# Designing a minibinder for an MD-2-related lipid-recognition protein

The target is an MD-2-related lipid-recognition protein from Phycitinae.

Target sequence: MDPRLYVFLAAITAASAFNAAFESCSEKCTVSEVRIEPCKSLKYCLFRLGSNASISFDFTPNFSATELETAIYSDEHHAKLTSIGNNGIVNACLHTPCPLEPGRQQTFNFTLYIGKKLPPAKYQFRWQVWNKNNEEEFCCLKTNIKLKK

Starting binder sequence: SNDEFLDDDDEEVEELLEWAKGYLTPEEAAAYKAEYERLKASGDKKALRKFKEDLLAEMFKRAQ

Computed backbone of the complex, before any changes:
């Protein structure tokens, strides 16, 4: 009997979410921590076309909301980067508990497929979650993303 | 800052031009490449930024 067949450890190291640098862009909602996978740099996160990328962020709204929507934009390219859902707008209550209550911190989680038809370039992704019934009530953050083939 | 991150980068434009060959005719790709080389030689950073932005806008139209 060769005992070496029983010593192999299947050390599958899942890539850990990275605490990413971000720019706040909402006054009615505080974003306190942003976690992105894949990401290895505080200057930007690198995504490959045809792969998934995930974000998780903690936020504290100062407003109530029962219905939430979400989308990802690139303002410098005048583009909406979500390619699924109604006109690229997704029900955000599938990605964070609804209803929102003022002052209660909670987490938003989303996985984005990076479409192969997105031009490889440097982007500032604007991740936005808003009250469907009052679009002035929103949470917003921006992250530097490089898309590579 | 995000403006510095998004500034022109020769490597970025060259990768974009290579990727864009899937959406351009050979004549169009050659024209974009020639204009890029002319602008790069001129050293006009503002014109290069506009070139990249115009190329990206066209690619968003054709690829989407």
């Amino acid at each position: 009997m060769d005992p070496r067949l029983y010593v192999f450890l299947a050390a599958i190291t899942a890539a850990s979410a990275f605490n990413a640098a971000f720019e706040s862009c909402s006054e009615k909602c505080t974003v306190s921590e942003v976690r992105i996978e894949p990401c290895k740099s505080l200057k930007y996160c690198l995504f490959r076309l045809g792969s998934n990328a995930s974000i998780s962020f903690d936020f504290t709204p100062n407003f109530s909301a029962t219905e939430l929507e979400t989308a990802i934009y690139s303002d410098e390219h005048h583009a909406k980067l979500t390619s699924i859902g109604n006109n690229g707008i997704v029900n955000a209550c599938l990605h964070t508990p609804c209803p929102l209550e003022p002052g209660r911190q909670q987490t938003f989680n989303f996985t984005l497929y990076i479409g192969k038809k997105l031009p490889p370039a440097k982007y500032q992704f604007r991740w936005q979650v808003w009250n469907k019934n009052n679009e002035e009530e929103f949470c917003c953050l921006k992250t530097n993303i490089k898309l590579k083939k | 800052s995000n403006d510095e991150f998004l500034d022109d980068d020769d490597e970025e434009v060259e990768e974009l031009l290579e990727w864009a060959k899937g959406y351009l005719t050979p004549e169009e790709a050659a024209a974009y490449k020639a204009e890029y080389e002319r602008l790069k030689a001129s050293g006009d950073k503002k014109a290069l930024r506009k070139f990249k932005e115009d190329l990206l806008a066209e690619m968003f139209k054709r690829a989407q």

All structures and binding changes described here are computed predictions, not experimental observations.

## The binder's helices

What does F60→L, in the binder's helix 4, do to the starting design?

Prediction: The calculation has no clear preference, so the starting design remains the running best. Leucine keeps phenylalanine's contacts with the target's H77, A79 and P119 but loses Y123. A smaller hydrophobic side chain apparently suffices here.

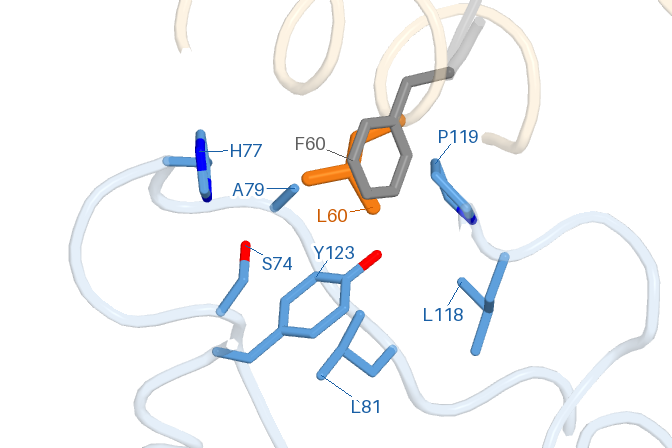
F60→L near target H77, A79, P119 and Y123, with the old side chain gray, the new one orange and target residues blue. Only one of the repeated predictions is pictured each time, with dashes for its possible hydrogen bonds; only those that persist from model to model count as bonds in the text.

How does N2→D, in helix 1, compare?

Prediction: Computed binding is about the same, and the change is not kept. Aspartate gives up asparagine's contact with the target's Q124, suggesting that this contact contributes little.

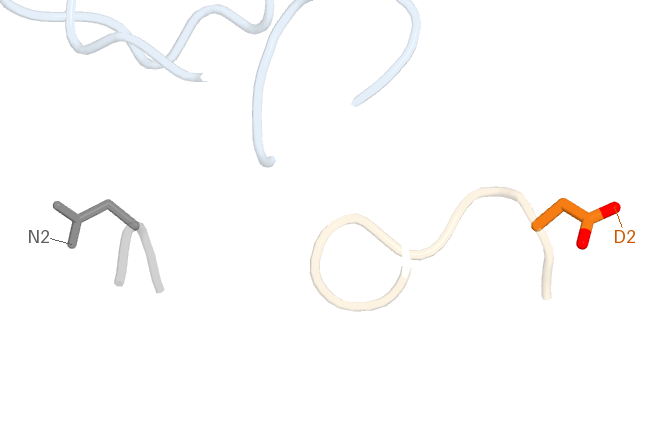
N2→D, with the old binder laid onto the new pose and no target residue close enough to draw.

What follows from E15→D/L16→P in helix 2?

Prediction: This candidate is a far poorer predicted binder. E15 loses the target's P120 and K148 and a hydrogen bond to the K149 backbone, L16 loses P119, and the pose shifts. Aspartate has less reach and proline tends to disrupt helices, so either could be responsible.

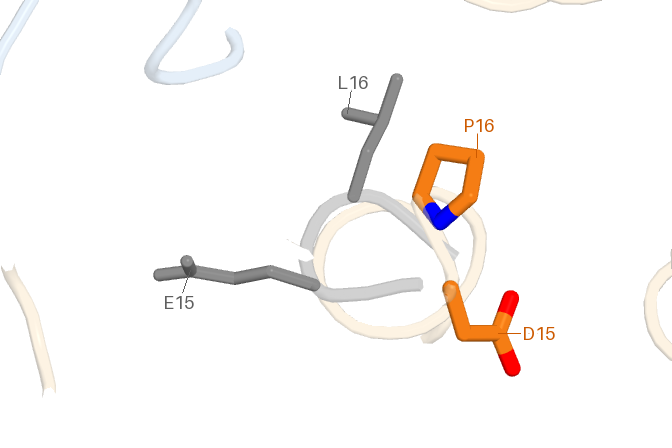
E15→D/L16→P, with the old binder laid onto the new pose and no target residue close enough to draw.

Does A41→K, in helix 3, matter?

Prediction: Modelled stability is essentially unchanged, and alanine stays. Neither side chain makes steady contact with the target, which probably explains the indifference.

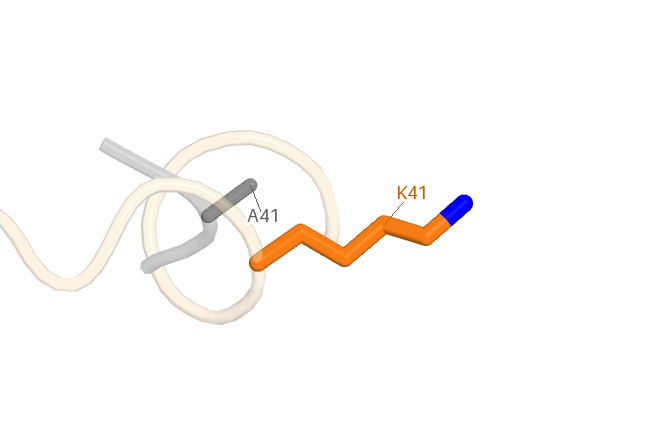
A41→K, with no target residue close enough to draw.

What is the effect of F60→K?

Prediction: It is predicted to destabilize the complex. Lysine still lies against the target's P119 and Y123 but loses H77 and A79. Since leucine is tolerated, the likely problem is a charged tip in a largely nonpolar patch.

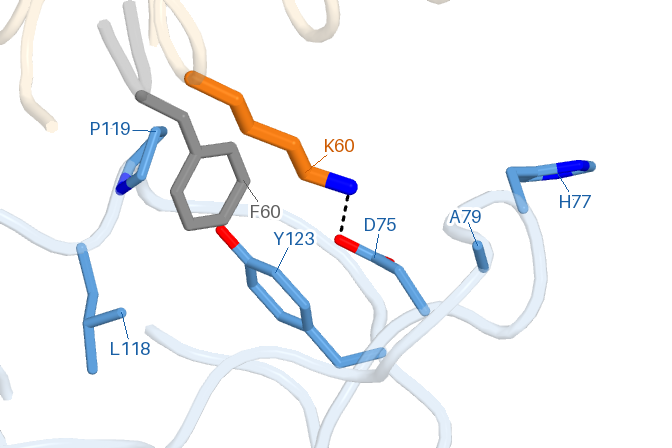
F60→K near target H77, A79, P119 and Y123.

How does F5→Y/F60→A, spanning helices 1 and 4, fare?

Prediction: The calculation strongly disfavors it. F5 rests against the target's Y44, K122, N144 and I145, whereas tyrosine only grazes K122. Alanine at 60 merely brushes H78 and P119, and the pose shifts. Both hydrophobic contact sites erode together, so the cost cannot be divided between them.

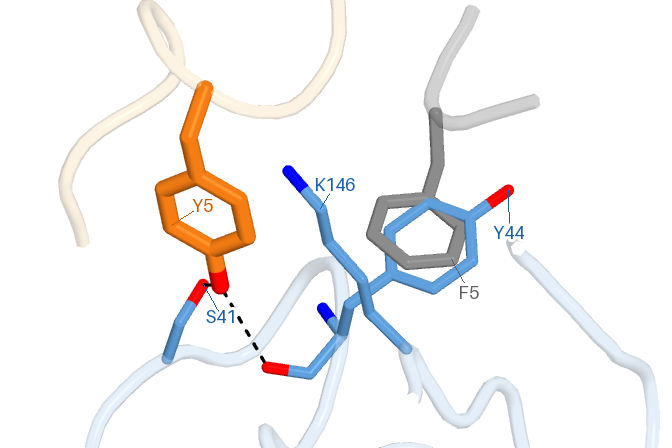
F5→Y near target S41, Y44 and K146, with the old binder laid onto the new pose.

## Around the target's P119 and A121

What happens with L56→I, in helix 4?

Prediction: It is predicted to stabilize the complex and becomes the running best. Isoleucine touches the same target residues as leucine: H77, P119 and A121. The binder's F60 gains L81 and L118, while its M59 loses P119. The different branching may seat helix 4 more snugly.

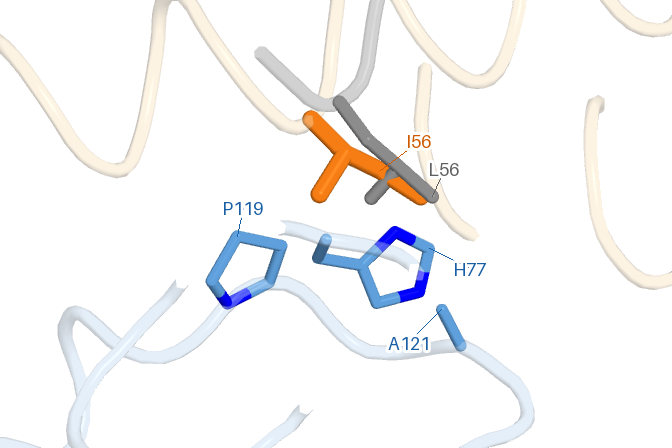
L56→I near target H77, P119 and A121.

With I56 in place, how does N2→S/E12→Y compare?

Prediction: The calculation rates it about level, so neither change is kept. Serine gains a hydrogen bond to the target's Q124. In helix 2, tyrosine retains glutamate's contacts with A121 and K122 but loses its hydrogen bond to the K122 backbone. The binder's E15 also loses K148 and K149, so gains and losses may cancel.

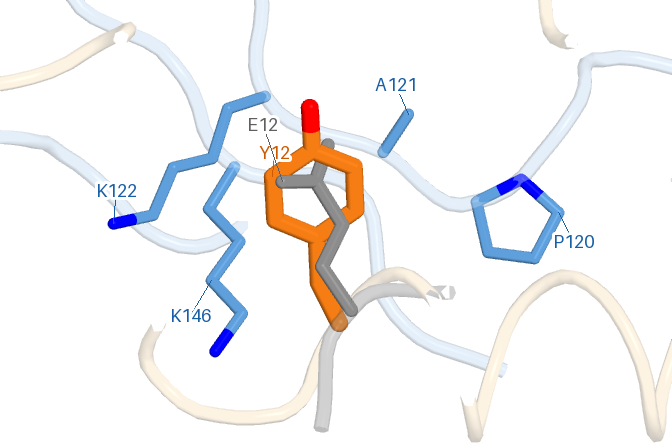
E12→Y near target P120, A121, K122 and K146.

What does L16→A do?

Prediction: A large destabilization is predicted. Leucine sits against the target's P119, while alanine only skims P120, and the binder's W19 loses a hydrogen bond to the K116 backbone. This single change suggests that leucine's nonpolar bulk matters for holding helix 2 against the target loop.

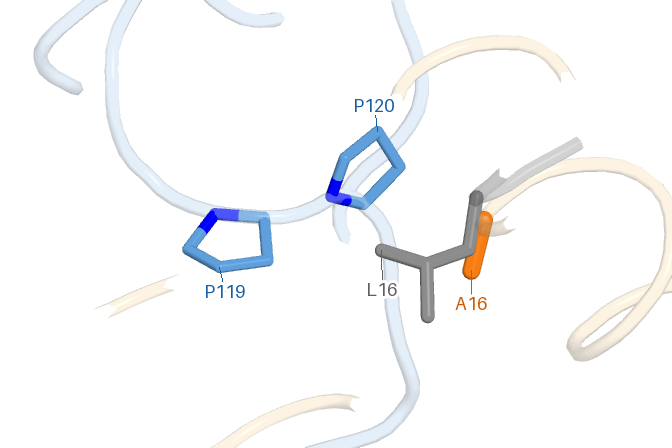
L16→A near target P119 and P120.

How does K46→E/I56→F, both in helix 4, turn out?

Prediction: It is a much poorer predicted binder. Position 46 has no steady target contact either way. Phenylalanine keeps isoleucine's partners and adds the target's Y123, but the binder's F60 loses L81 and L118. The ring may crowd its neighbor, although the charge reversal at 46 could also contribute.

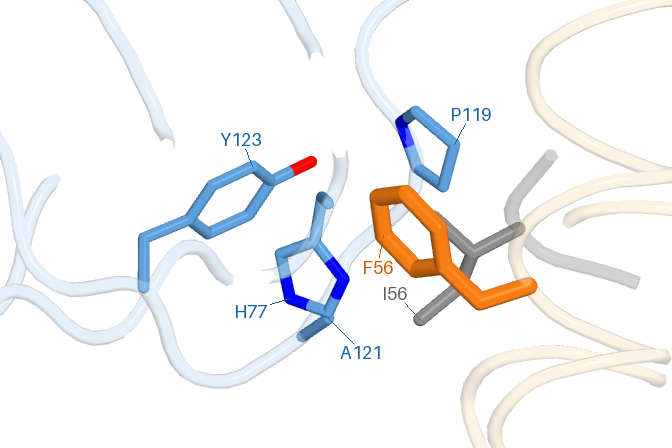
I56→F near target H77, P119, A121 and Y123.

What comes of F5→Y/F60→R?

Prediction: This pair is heavily disfavored by the calculation. Tyrosine loses the contact F5 makes with the target's K122. Arginine retains A79 and P119 but gives up H77, L81, L118 and Y123. That fits a preference for an uncharged, hydrophobic residue at 60, though tyrosine's share is unknown.

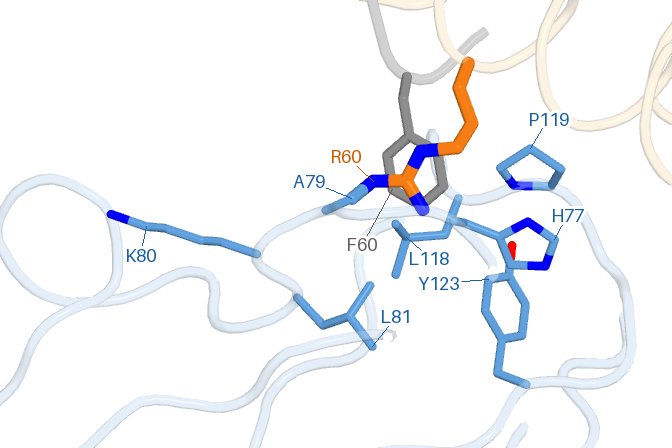
F60→R near target H77, A79, L81, L118, P119 and Y123.

## The target's lysine-bearing strands and their surroundings

What is the effect of D8→Q, in the loop between helices 1 and 2?

Prediction: The calculation favors it, and Q8 joins I56 in the running best. Aspartate has no steady target contact, whereas glutamine lies along A121 and K122 and hydrogen-bonds to the K122 backbone. The binder's D7 gains a backbone hydrogen bond to K122, and E12 trades its hydrogen bond there for a salt bridge. A longer, neutral amide seems well suited to this strand's edge.

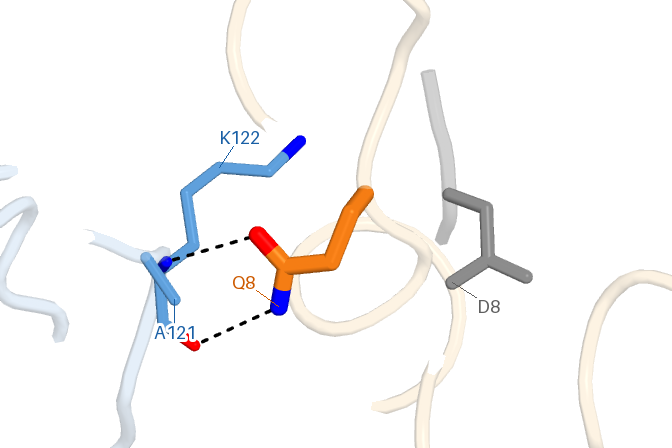
D8→Q near target A121 and K122.

How does E11→N, in helix 2, affect this design?

Prediction: The result is a poorer predicted binder. In the running best, E11 forms a salt bridge with the target's K148. Asparagine, shorter and uncharged, makes no steady contact, and the binder's loop contacts around K122 rearrange.

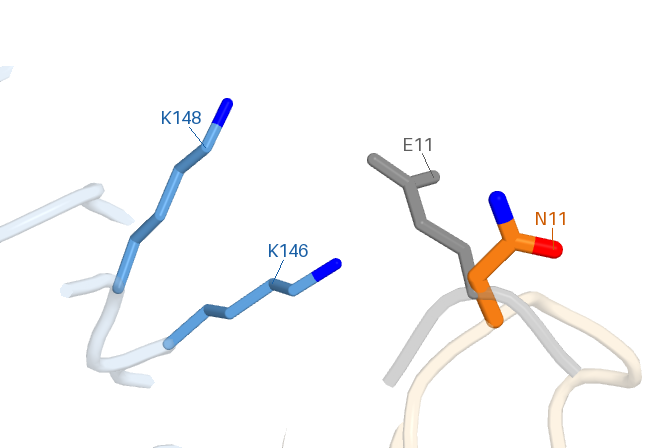
E11→N near target K146 and K148.

What does N2→T/E12→Y do?

Prediction: Modelled binding hardly moves, and the running best stands. Threonine touches the target's Q124 without asparagine's hydrogen bond. Tyrosine gives up glutamate's salt bridges to K122 and K146 but spreads across A121, K122, K146 and K148. Broader surface contact may offset the lost charge pairing.

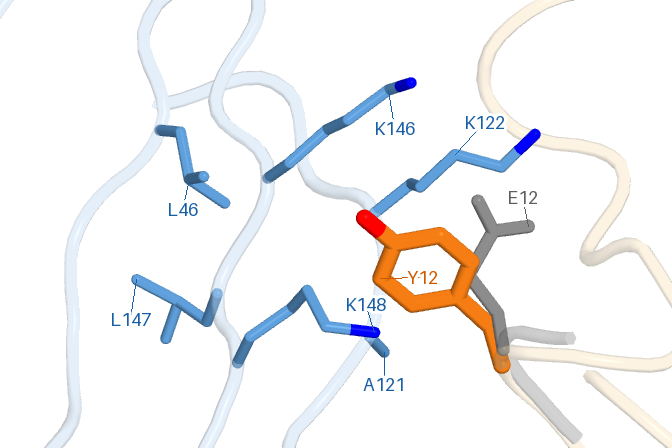
E12→Y near target A121, K122, K146 and K148.

How does M59→F/F60→K, in helix 4, fare?

Prediction: It is predicted to destabilize the complex greatly. Methionine's contact with the target's P119 becomes marginal with phenylalanine, and lysine keeps only P119 from the broad patch F60 covers. F60→K is unfavorable alone in an earlier design, so it probably contributes, but the effect of M59→F is not isolated.

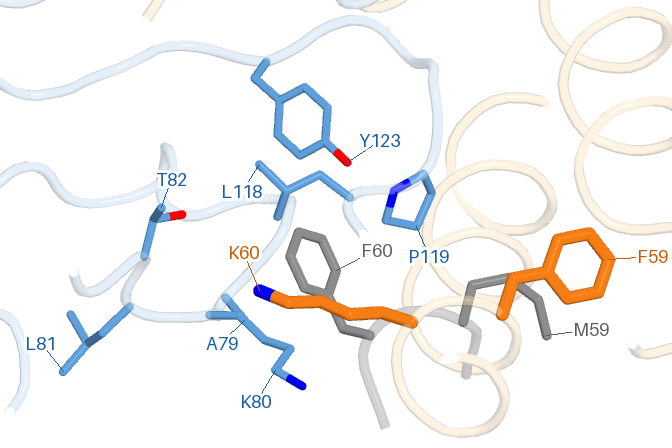
M59→F/F60→K near target A79, L81, L118, P119 and Y123.

What happens with E11→D?

Prediction: The calculation disfavors it. Aspartate keeps the negative charge yet loses the salt bridge to the target's K148, and the binder's loop contacts rearrange. Together with the asparagine result, this suggests that position 11 needs glutamate's reach.

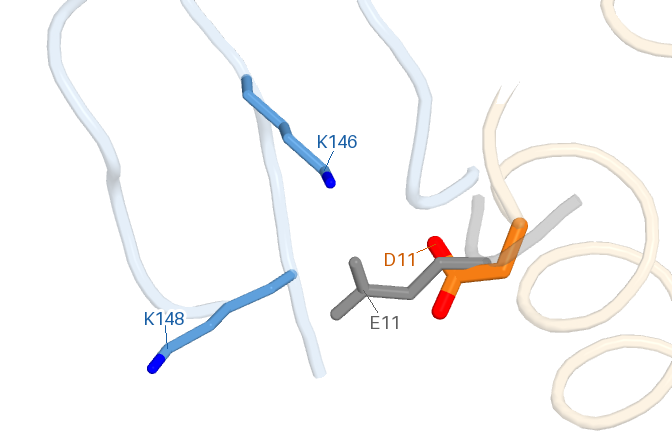
E11→D near target K146 and K148.

How does F5→W compare?

Prediction: Tryptophan gives a poorer predicted binder. It keeps the target's Y44, K122, N144 and I145, adding K146 and a hydrogen bond to the Y123 backbone. However, the backbone hydrogen bonds from binder positions 5 and 7 to K122 disappear, as does Q8's contact with A121. The larger ring may displace the neighboring loop.

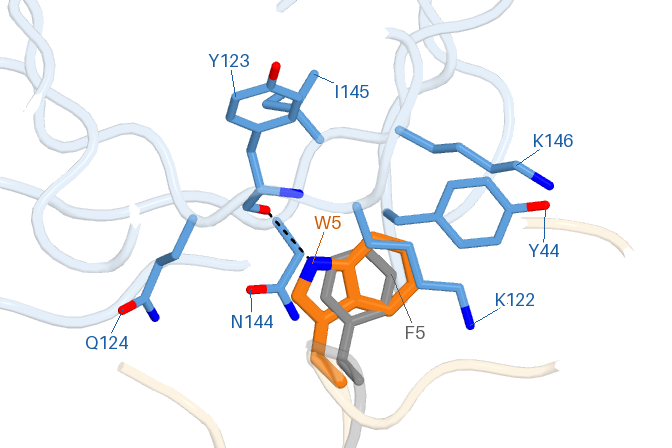
F5→W near target Y44, K122, Y123, N144, I145 and K146.

## Charged side chains on helices 2 and 4

What follows from E12→D/E53→R?

Prediction: The pair is predicted to stabilize the complex, and both changes enter the running best. Aspartate preserves the salt bridges to the target's K122 and K146. In helix 4, arginine replaces glutamate's hydrogen bond to H77 with a salt bridge to E76, which the binder's R49 now also engages. Better charge matching near E76 is a plausible cause, but neither change is tested alone.

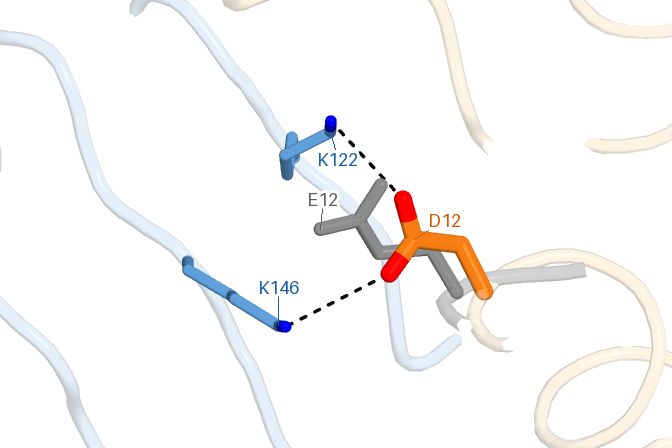
E12→D near target K122 and K146.

What does E15→A/L16→D do?

Prediction: The calculation disfavors it by a wide margin. Alanine loses E15's contact with the target's P120, its salt bridge to K148 and its hydrogen bond to the K149 backbone. Aspartate leaves P119 and only grazes P120. Losing leucine's bulk is costly alone in an earlier design, so E15's own importance remains uncertain.

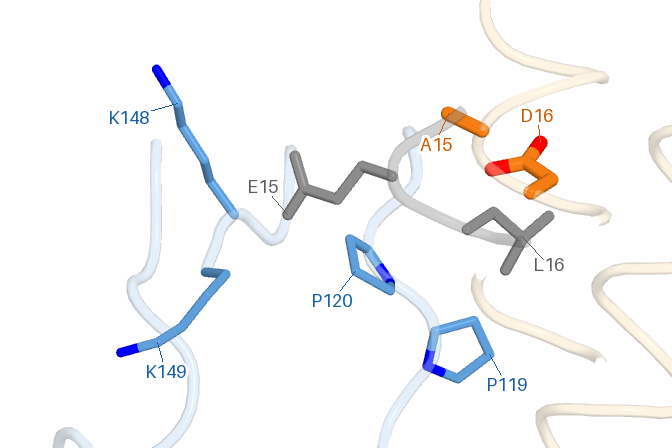
E15→A/L16→D near target P119, P120, K148 and K149.

## What the target wants from a binder

The best design overall carries D8→Q/E12→D/E53→R/L56→I. It is a far better predicted binder than the starting design, and its interface is modelled with confidence.

Final binder sequence: SNDEFLDQDDEDVEELLEWAKGYLTPEEAAAYKAEYERLKASGDKKALRKFKRDLIAEMFKRAQ

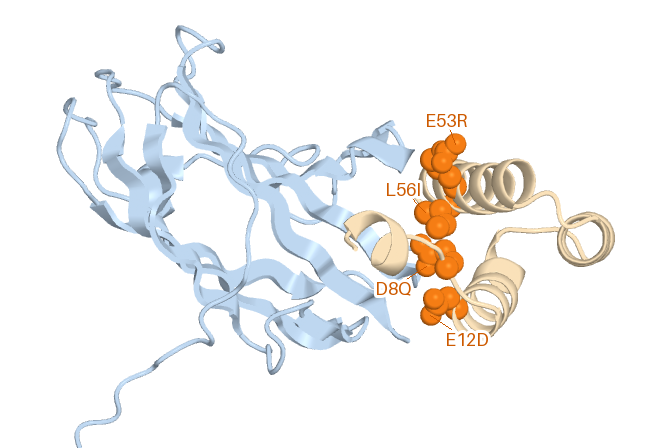
The whole final complex, with the target pale blue, the binder pale orange and side chains that differ from the start as orange spheres.

The predictions favor hydrophobic side chains around the target's P119 and the neighboring H77, A79, A121 and Y123. On the binder, that means leucine at 16, isoleucine at 56 and phenylalanine at 60, where leucine is also tolerated in the starting design. W19 and M59 touch this patch too, though neither is changed alone. At position 5, phenylalanine is preferred to tryptophan against the target's Y44 and I145.

Around these sites, the predictions favor glutamine at binder position 8 for the target's K122 backbone. They also favor glutamate at 11, although its salt bridge to K148 is not evident in the final model. The binder's D12 and R53 are favored as a pair, facing the target's K122 and K146 and its E76 respectively, while E15 meets K148 and K149. Binder positions 2 and 41 appear tolerant.

The calculations argue against shortening binder residues 11 or 16, placing a positive charge at 60, or enlarging the ring at 5. Tyrosine at 5, phenylalanine at 56 or 59, and replacements for E15 appear only in disfavored pairs, so they call for caution without being individually ruled out.